Engineer: A lysine juts from a helix at the heart of this site, beside a loop of leucine and glycines. The target is a PTS EIIA type-4 domain-containing protein from Pediococcus.

Target sequence: MTKIKTIITGHGNFANGIKSSLLLLASLPENYYFVDFEESMSPDQLSETFEQILQPNEEFVFFTDLLGGTPFKEAAKLSVNNRKVEVVTGCNLGALLETIYNSYENVSDYANDLIKISKQGTQLLKLDSSPIQPEDNTEFDDGI

Starting minibinder, 63 residues: RTKADFRREFERFRAENPGLIAAQLVTRFFARHISAPPEERMNLLDFMDEYQEEHAEEPDMRV

The two are predicted to dock like this:
Amino acid sequence: MTKIKTIITGHGNFANGIKSSLLLLASLPENYYFVDFEESMSPDQLSETFEQILQPNEEFVFFTDLLGGTPFKEAAKLSVNNRKVEVVTGCNLGALLETIYNSYENVSDYANDLIKISKQGTQLLKLDSSPIQPEDNTEFDDGI
Amino acid sequence: RTKADFRREFERFRAENPGLIAAQLVTRFFARHISAPPEERMNLLDFMDEYQEEHAEEPDMRV
């Protein structure tokens, strides 16, 4: 059983910036890769780097900075006919820290957890009361 | 949808939103089509590569 590999990728120094933060806060496992799309790189050079990391029988999650950017597009091309490759966007430190020591049975569970945790970690700090929502007094008929 | 279908949609979308920078335009267009089936996804990806290459001289088309 192989571990799911994570490829963190983004524009400029995004991936190396994330790596720097992870190293400050946790012990980084070997199944993490950090690939920056630098100004001097072509999309084909980026794709070649991804392909050097990918192995035929392994599972991978790409965690990209920007939906629709070149890192996303090149990752998405690799995922189209490969159920062992998932692409998640909106890479953030919180989702990576919460998952860094987790084990997942498959790539889909890992990708979905990254999304769930990303949403939980993105909050507006509120100092006033939330509006009181009316109680819904309509109930299911559960006679079955 | 073919590449030609995605090109027609994208050019209309761009014309309707002249104030968007390329990154916003591309991000929103992919968000509209994130649920496309695998074959259409390749057509979308190939279309966008072709479009961005054709417009490479525009200052903000690098995304």
């Amino acid at each position: 059983m192989t571990k799911i590999k994570t490829i963190i990728t983004g524009h400029g120094n995004f991936a190396n910036g994330i790596k720097s933060s992870l190293l400050l806060l946790a012990s980084l496992p070997e199944n993490y890769y950090f690939v920056d799309f630098e100004e001097s790189m072509s999309p084909d050079q980026l794709s070649e780097t991804f392909e050097q990391i990918l192995q035929p029988n392994e599972e991978f999650v790409f965690f990209t900075d920007l939906l629709g950017g070149t890192p996303f597009k090149e990752a998405a091309k690799l995922s189209v006919n490969n159920r062992k490759v998932e692409v998640v966007t909106g890479c953030n430190l919180g989702a990576l820290l919460e998952t860094i020591y987790n084990s997942y049975e498959n790539v889909s569970d890992y990708a979905n957890d990254l999304i769930k945790i990303s949403k939980q970690g993105t909050q507006l700090l509120k100092l006033d009361s939330s509006p009181i929502q009316p109680e819904d007094n309509t109930e299911f008929d559960d006679g079955i | 949808r073919t590449k030609a279908d995605f090109r027609r949609e994208f050019e209309r979308f761009r014309a309707e939103n002249p104030g968007l920078i390329a990154a916003q335009l591309v991000t929103r267009f992919f968000a509209r089509h994130i649920s496309a089936p695998p074959e259409e996804r390749m057509n979308l990806l190939d279309f966008m590569d072709e479009y961005q290459e054709e417009h490479a001289e525009e200052p903000d088309m690098r995304v």

Analyst: That lysine is target K73. The binder's second helix lies against the target's L67 and G68, its third runs past K73, A76, K77 and V80, and its tail reaches T70. All structures and binding effects here are computed estimates that experiments would have to confirm. Each mutant is compared with the reference, the best design so far.

Engineer: Binder V26 rests on target G68, A31 grazes L67, and D49 forms salt bridges with K73 and K77, near E74. Is V26->L + A31->T + D49->E expected to keep, gain or lose binding?

Analyst: It is likely to lose a great deal. No reliable pose emerges, so there are no new contacts to read. Every swap adds bulk, which may crowd a close fit, but none can be singled out.

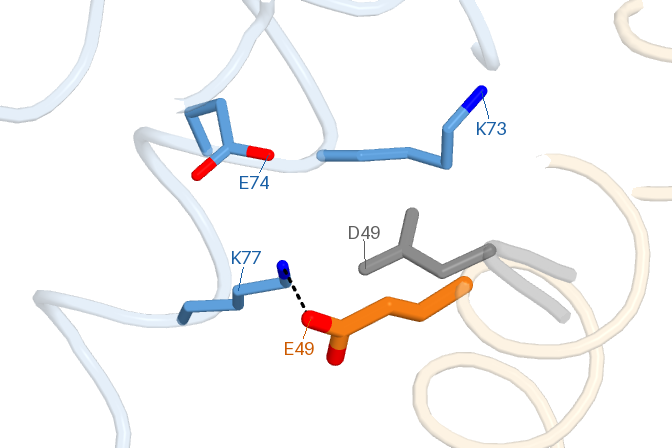
D49->E beside target K73, E74 and K77, with the old side chain gray, the new one orange and target residues blue, as in all close-ups. Here and below, any dashes link polar atoms that lie close in one sampled model; a bond that most other predictions lack is treated as absent in the text.

Engineer: Binder L25 has no steady contact, and Q52 hydrogen-bonds to target K73. How is binding affected by L25->D + Q52->E?

Analyst: It isn't, really, in the prediction, and the reference stays. D25 remains out of contact, while E52 makes a salt bridge with K73. Binder M42 also picks up K77, and R62 reaches F37 and E39. Perhaps an exposed charge pair, which must shed water to form, offers little over the hydrogen bond it replaces.

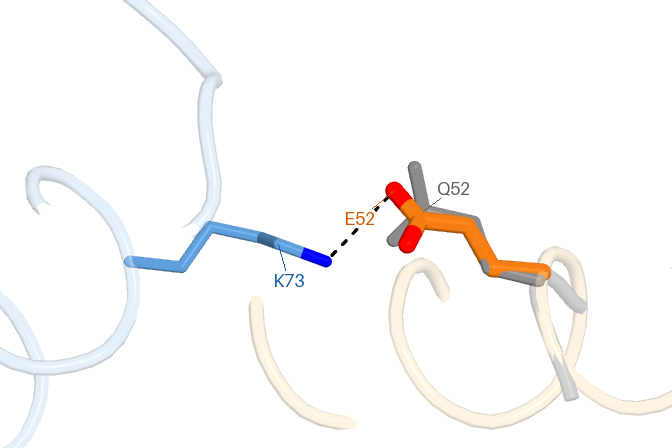
Q52->E with target K73.

Engineer: The binder's last residue, V63, sits against target G69 and hydrogen-bonds to T70 through its backbone. Is V63->T bad news for binding?

Analyst: The predicted news is neutral, so the reference holds. T63 keeps the backbone-to-backbone bond with T70. It gives up the other T70 bond and the G69 packing, while its backbone bonds to H11. That looks like an even trade between similarly shaped residues.

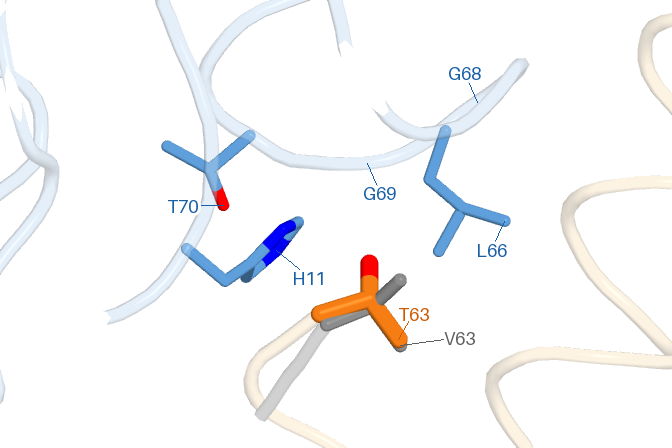
V63->T with target H11, L66, G68, G69 and T70.

Engineer: Binder F30 nestles among target L67, G68, F72 and K73, with V26 on G68 and Q52 bonded to K73. Should I prioritize V26->G + F30->G + Q52->W?

Analyst: No, predicted binding falls sharply. The glycines only brush the target's loop, and W52 finds no lasting partner. The tail gains contacts with E39 and H11, but M48 leaves K73 and V63 leaves G69. Stripping the side chains probably empties the hydrophobic center, and glycine can also loosen a helix, though the swaps aren't separated.

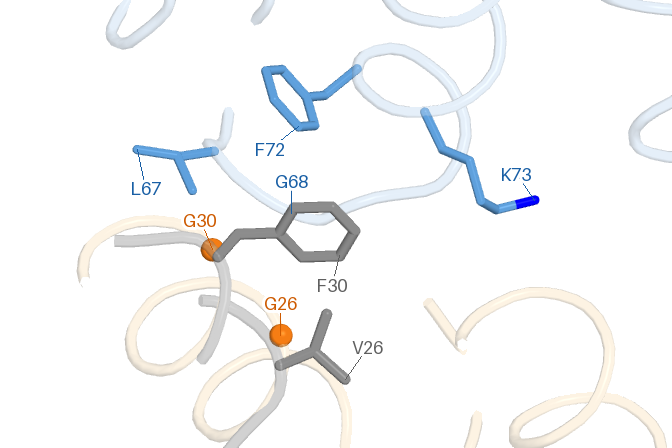
F30->G and V26->G with target L67, G68, F72 and K73.

Engineer: Binder M48 lies against target K73, the same lysine Q52 bonds to. Does M48->A + Q52->H tend to improve or spoil binding?

Analyst: It tends to spoil it, by the prediction. A48 scarcely reaches K73, H52 has no steady contact, and F30 loses the lysine too. The tail gains E39 and H11 but drops a bond to T70. A lysine offers a greasy stem and a charged tip, and this mutant seems to hold both less well.

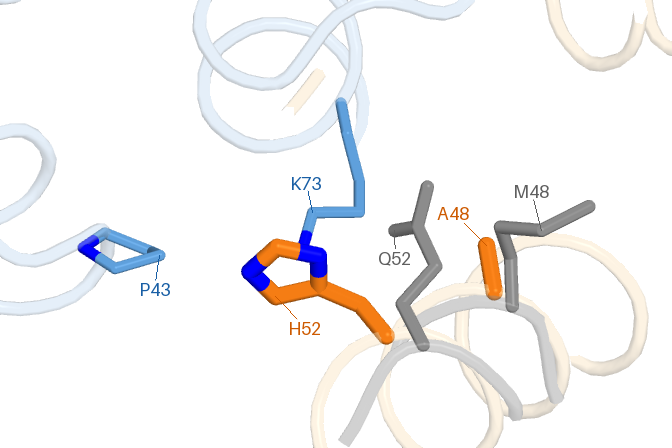
Q52->H and M48->A with target P43 and K73.

Engineer: Binder H33 and D46 make no steady contact, and V63 still meets target G69 and T70. Does H33->N + D46->N + V63->T favor binding or disfavor it?

Analyst: The prediction favors it, and this mutant becomes the reference. N33 stays clear of the target, N46 just brushes K77, and T63 bonds through its backbone to H11 and T70. Since V63->T alone is neutral, the gain presumably involves the asparagines or the combination. The contacts don't explain it.

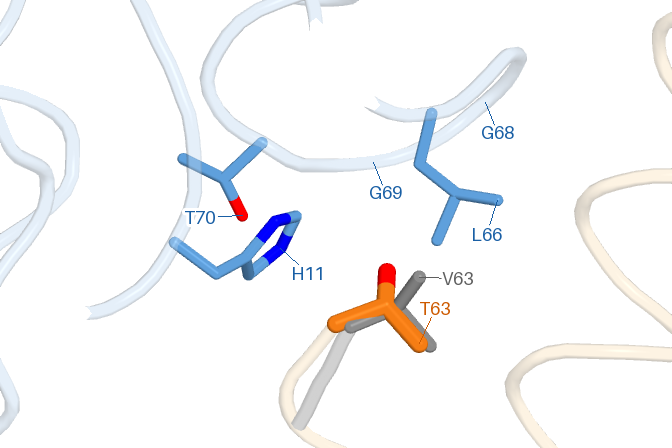
V63->T with target H11, L66, G68, G69 and T70.

Engineer: Binder M42 leans on target V80, while D60 has no regular partner. Is M42->R + D60->G expected to keep, gain or lose binding?

Analyst: It is likely to lose heavily, so neither swap is kept. R42 still lies on V80, and G60 makes no steady contact. Arginine brings a charge to a hydrophobic spot near target K77, and glycine may slacken the tail. Either could matter.

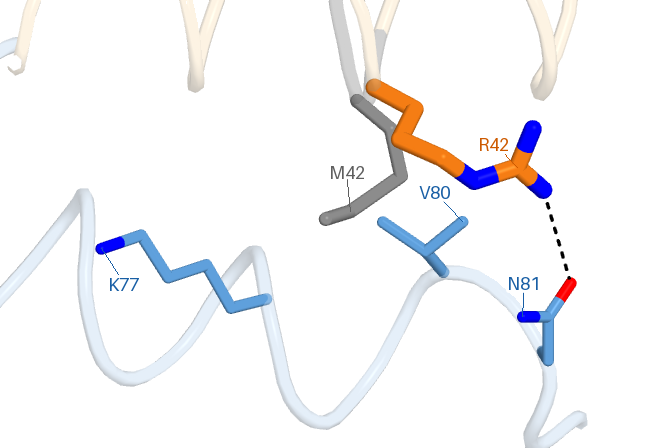
M42->R with target K77, V80 and N81.

Engineer: Binder R28, on the second helix, has no steady hold on the target. How is binding affected by R28->E?

Analyst: Positively, as modelled, making this the new reference. E28 has no steady contact either, but T63 gains a hydrogen bond to the backbone of target G68. The effect seems indirect: reversing the charge may settle the binder or suit a site bearing lysines.

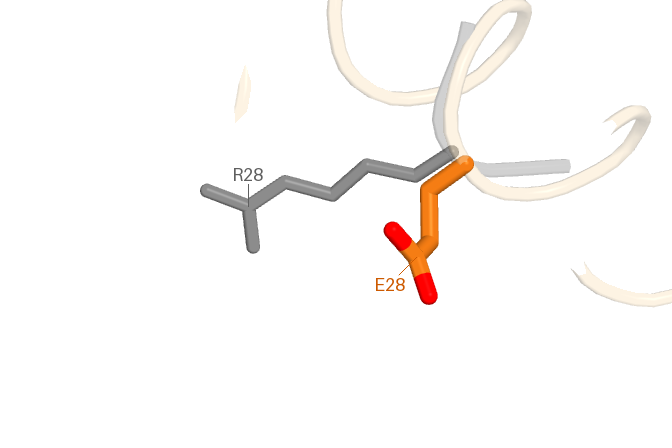
R28->E, with no target residue close enough to draw.

Engineer: In this reference, binder M42 touches both K77 and V80 on the target. Is M42->R by itself bad news?

Analyst: Yes, predicted binding suffers badly. R42 loses steady contact and the third helix rearranges. Q52 finds P43 and T70, and D49 packs against K77, but L45 leaves K77, M48 leaves K73, and the D49 salt bridge to K73 breaks. This swap is enough to do the harm, probably because a positive charge is a poor substitute for a hydrophobic side chain between a valine and a lysine.

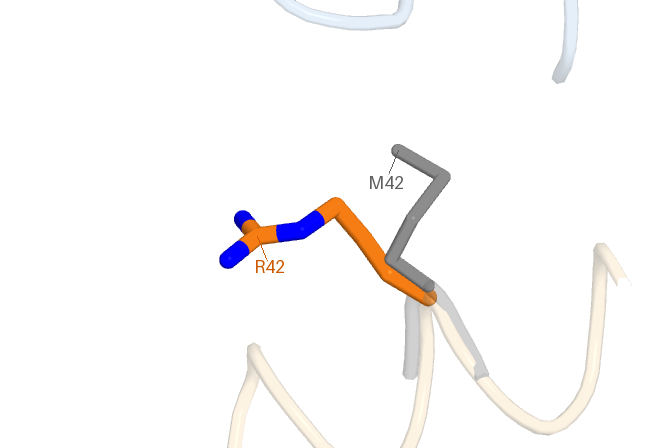
M42->R with the old binder laid onto the new pose and no target residue close enough to draw.

Engineer: Binder T27 packs against target L67 and hydrogen-bonds to its backbone. E57 has no steady contact, and T63 bonds to H11, G68 and T70. Should I prioritize T27->V + E57->D + T63->V?

Analyst: No, binding is predicted to fall. V27 touches L66 and L67 without the hydrogen bond, and D57 stays out of contact. V63 returns to G69 and keeps T70, but loses H11 and G68. Both valines remove a hydroxyl, so lost polar contacts are a plausible cause.

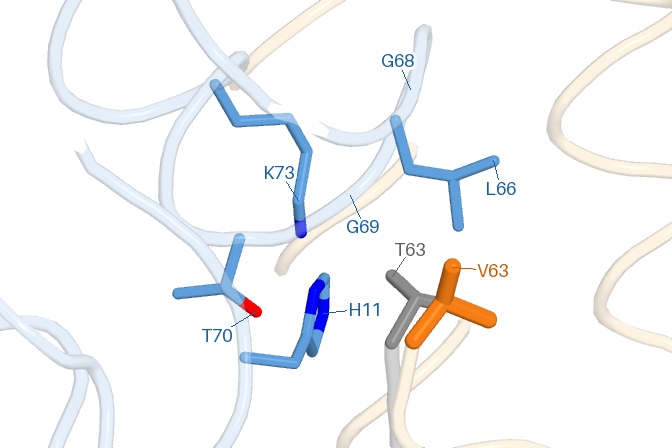
T63->V with target H11, L66, G68, G69, T70 and K73.

Engineer: Take T27->V alone, at the binder threonine that bonds to target L67. Does it tend to improve or spoil binding?

Analyst: It is predicted to spoil it. V27 again packs on L66 and L67, and T63 loses its bond to G68. Valine has nearly threonine's shape but cannot hydrogen-bond through its side chain, so the hydroxyl appears to be worth more than the added packing.

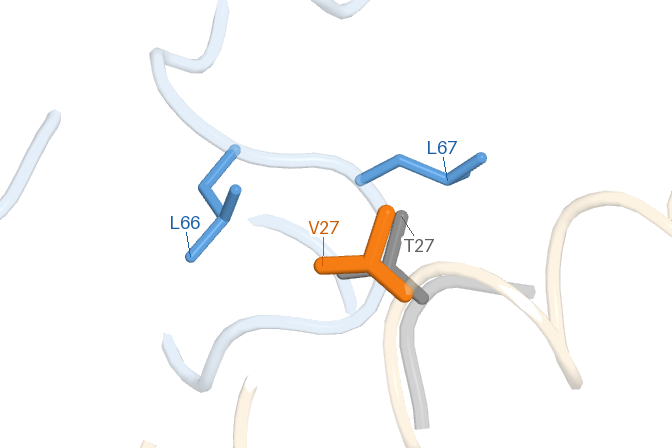
T27->V with target L66 and L67.

Engineer: Binder I21 is in a loop and R32 is on the second helix, neither in steady contact with the target. Does I21->T + R32->L favor binding or disfavor it?

Analyst: It favors predicted binding, and the reference now takes both swaps. Neither T21 nor L32 engages the target, so contacts give no explanation. Another arginine is gone, echoing R28->E, but the credit can't be divided.

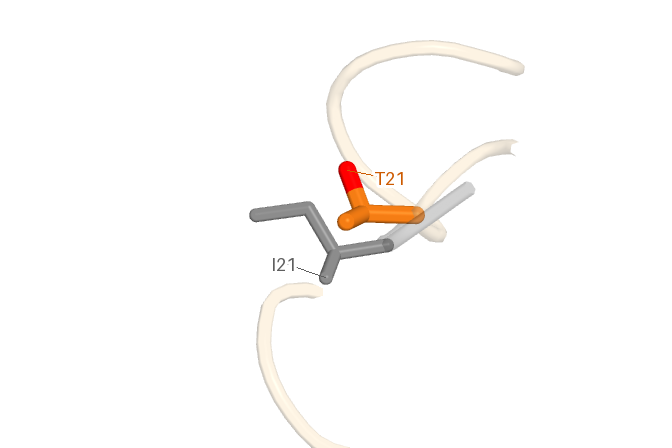
I21->T, with no target residue close enough to draw.

Engineer: Binder V26 sits on target G68, and T27 holds L67. Is V26->H + T27->I expected to keep, gain or lose binding?

Analyst: A large loss is likely. H26 still meets G68, while I27 packs on L66 and L67 without the backbone bond. T63 trades its G68 bond for one to T70. The missing hydroxyl fits the T27->V result, and a bulkier, polar ring against the glycine may add to the cost.

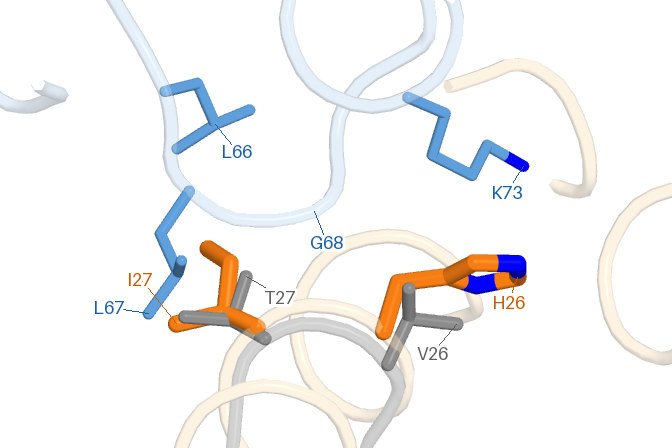
T27->I and V26->H with target L66, L67, G68 and K73.

Engineer: Binder F30 fills the space among target L67, G68, F72 and K73, and Q52 bonds to that lysine. How is binding affected by F30->Y + Q52->V?

Analyst: Very negatively, in the prediction. Y30 keeps the same neighbors, but V52 hardly reaches K73 and T63 loses G68. Valine cannot replace the glutamine's hydrogen bond, and tyrosine's hydroxyl may fit poorly in a largely nonpolar spot.

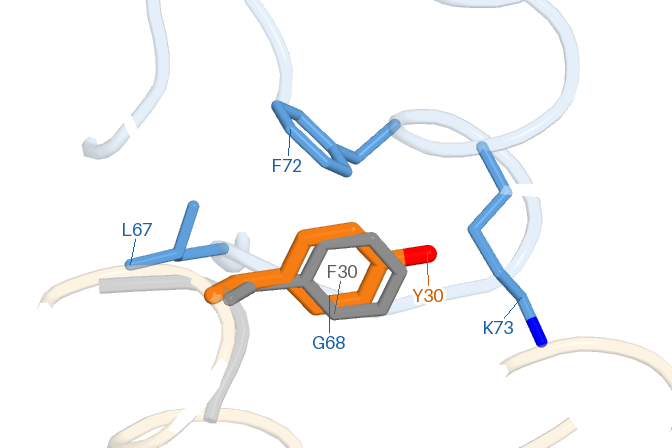
F30->Y with target L67, G68, F72 and K73.

Engineer: Binder F30 occupies that same spot, and M42 covers target K77 and V80. Is F30->H + M42->K bad news for binding?

Analyst: Yes, predicted binding suffers greatly, and no trustworthy pose remains. Both hydrophobic contacts receive polar side chains at once. K42 may share arginine's problem, but the histidine's part is unknown.

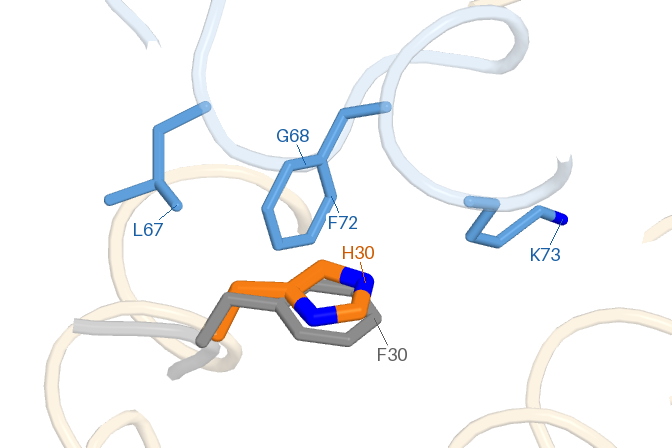
F30->H with target L67, G68, F72 and K73.

Engineer: Binder F30 and Q52 both meet target K73, by packing and by hydrogen bond respectively. Should I prioritize F30->Y + Q52->D?

Analyst: No, predicted binding falls steeply. D52 makes a salt bridge with K73, but Y30 loses that lysine while keeping L67, G68 and F72. M48 reaches G68, R62 reaches E39, and T63 shifts a bond from G68 to T70. Both tyrosine mutants fare badly with different residues at 52, which casts suspicion on Y30 without isolating it.

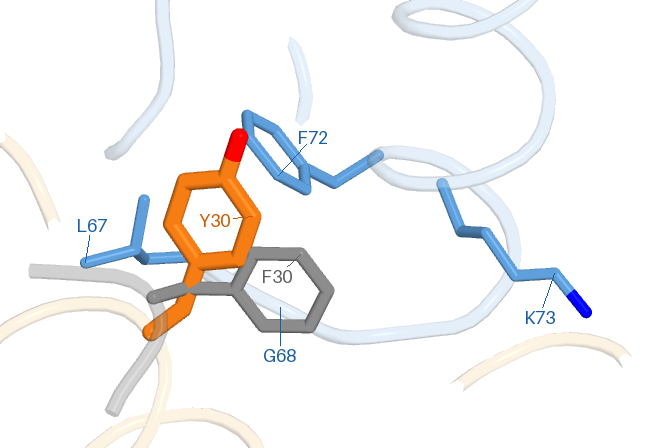
F30->Y with target L67, G68, F72 and K73.

Engineer: Binder D49 pairs with target K73 and K77, and R62 only skims E39. Does D49->V + R62->M tend to improve or spoil binding?

Analyst: It is predicted to spoil it severely, with no dependable pose. Losing the aspartate's salt bridges seems the likelier cause, given how little R62 touches, though the two change together.

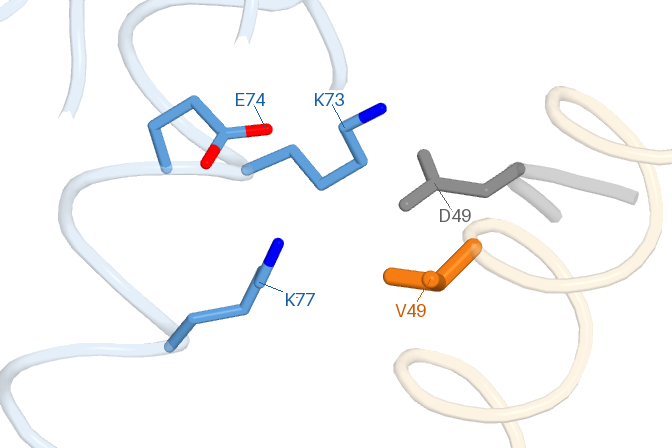
D49->V with target K73, E74 and K77.

Engineer: Which design comes out best overall?

Analyst: The one carrying I21->T + R28->E + R32->L + H33->N + D46->N + V63->T. Its modelled interface is confident, and its predicted binding is far better than the start's.

Final sequence: RTKADFRREFERFRAENPGLTAAQLVTEFFALNISAPPEERMNLLNFMDEYQEEHAEEPDMRT

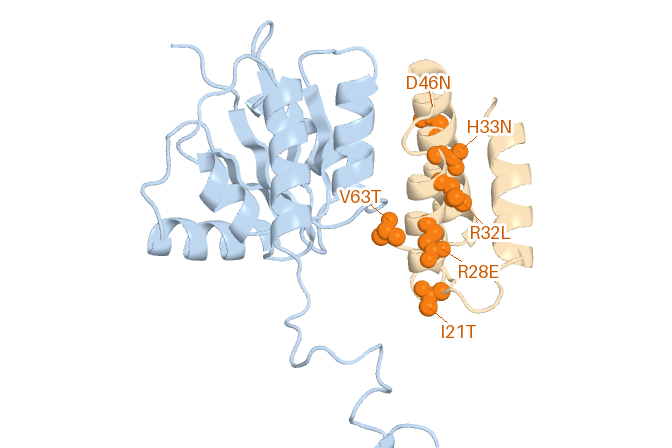
The whole final complex, target pale blue and binder pale orange, with side chains that differ from the start as orange spheres.

Engineer: What does this target want from a binder?

Analyst: At the target's L67, G68 and F72, the predictions favor phenylalanine at binder position 30, a compact valine at 26, and threonine at 27 to bond with the L67 backbone. Along the target's helix, they favor hydrophobic M42 and L45 against A76, K77 and V80, and aspartate at 49 between K73 and K77. Position 52 suits a polar partner for K73, glutamine or perhaps glutamate, and the tail's backbone pairs with T70.

They argue most directly against arginine at 42 and against losing the hydroxyl at 27. Changes at 26, 30 and 49 also fare badly, though always alongside other swaps. The predicted gains come from mutants that leave those central residues alone and mostly alter positions outside the interface, including the removal of positive charge from the second helix.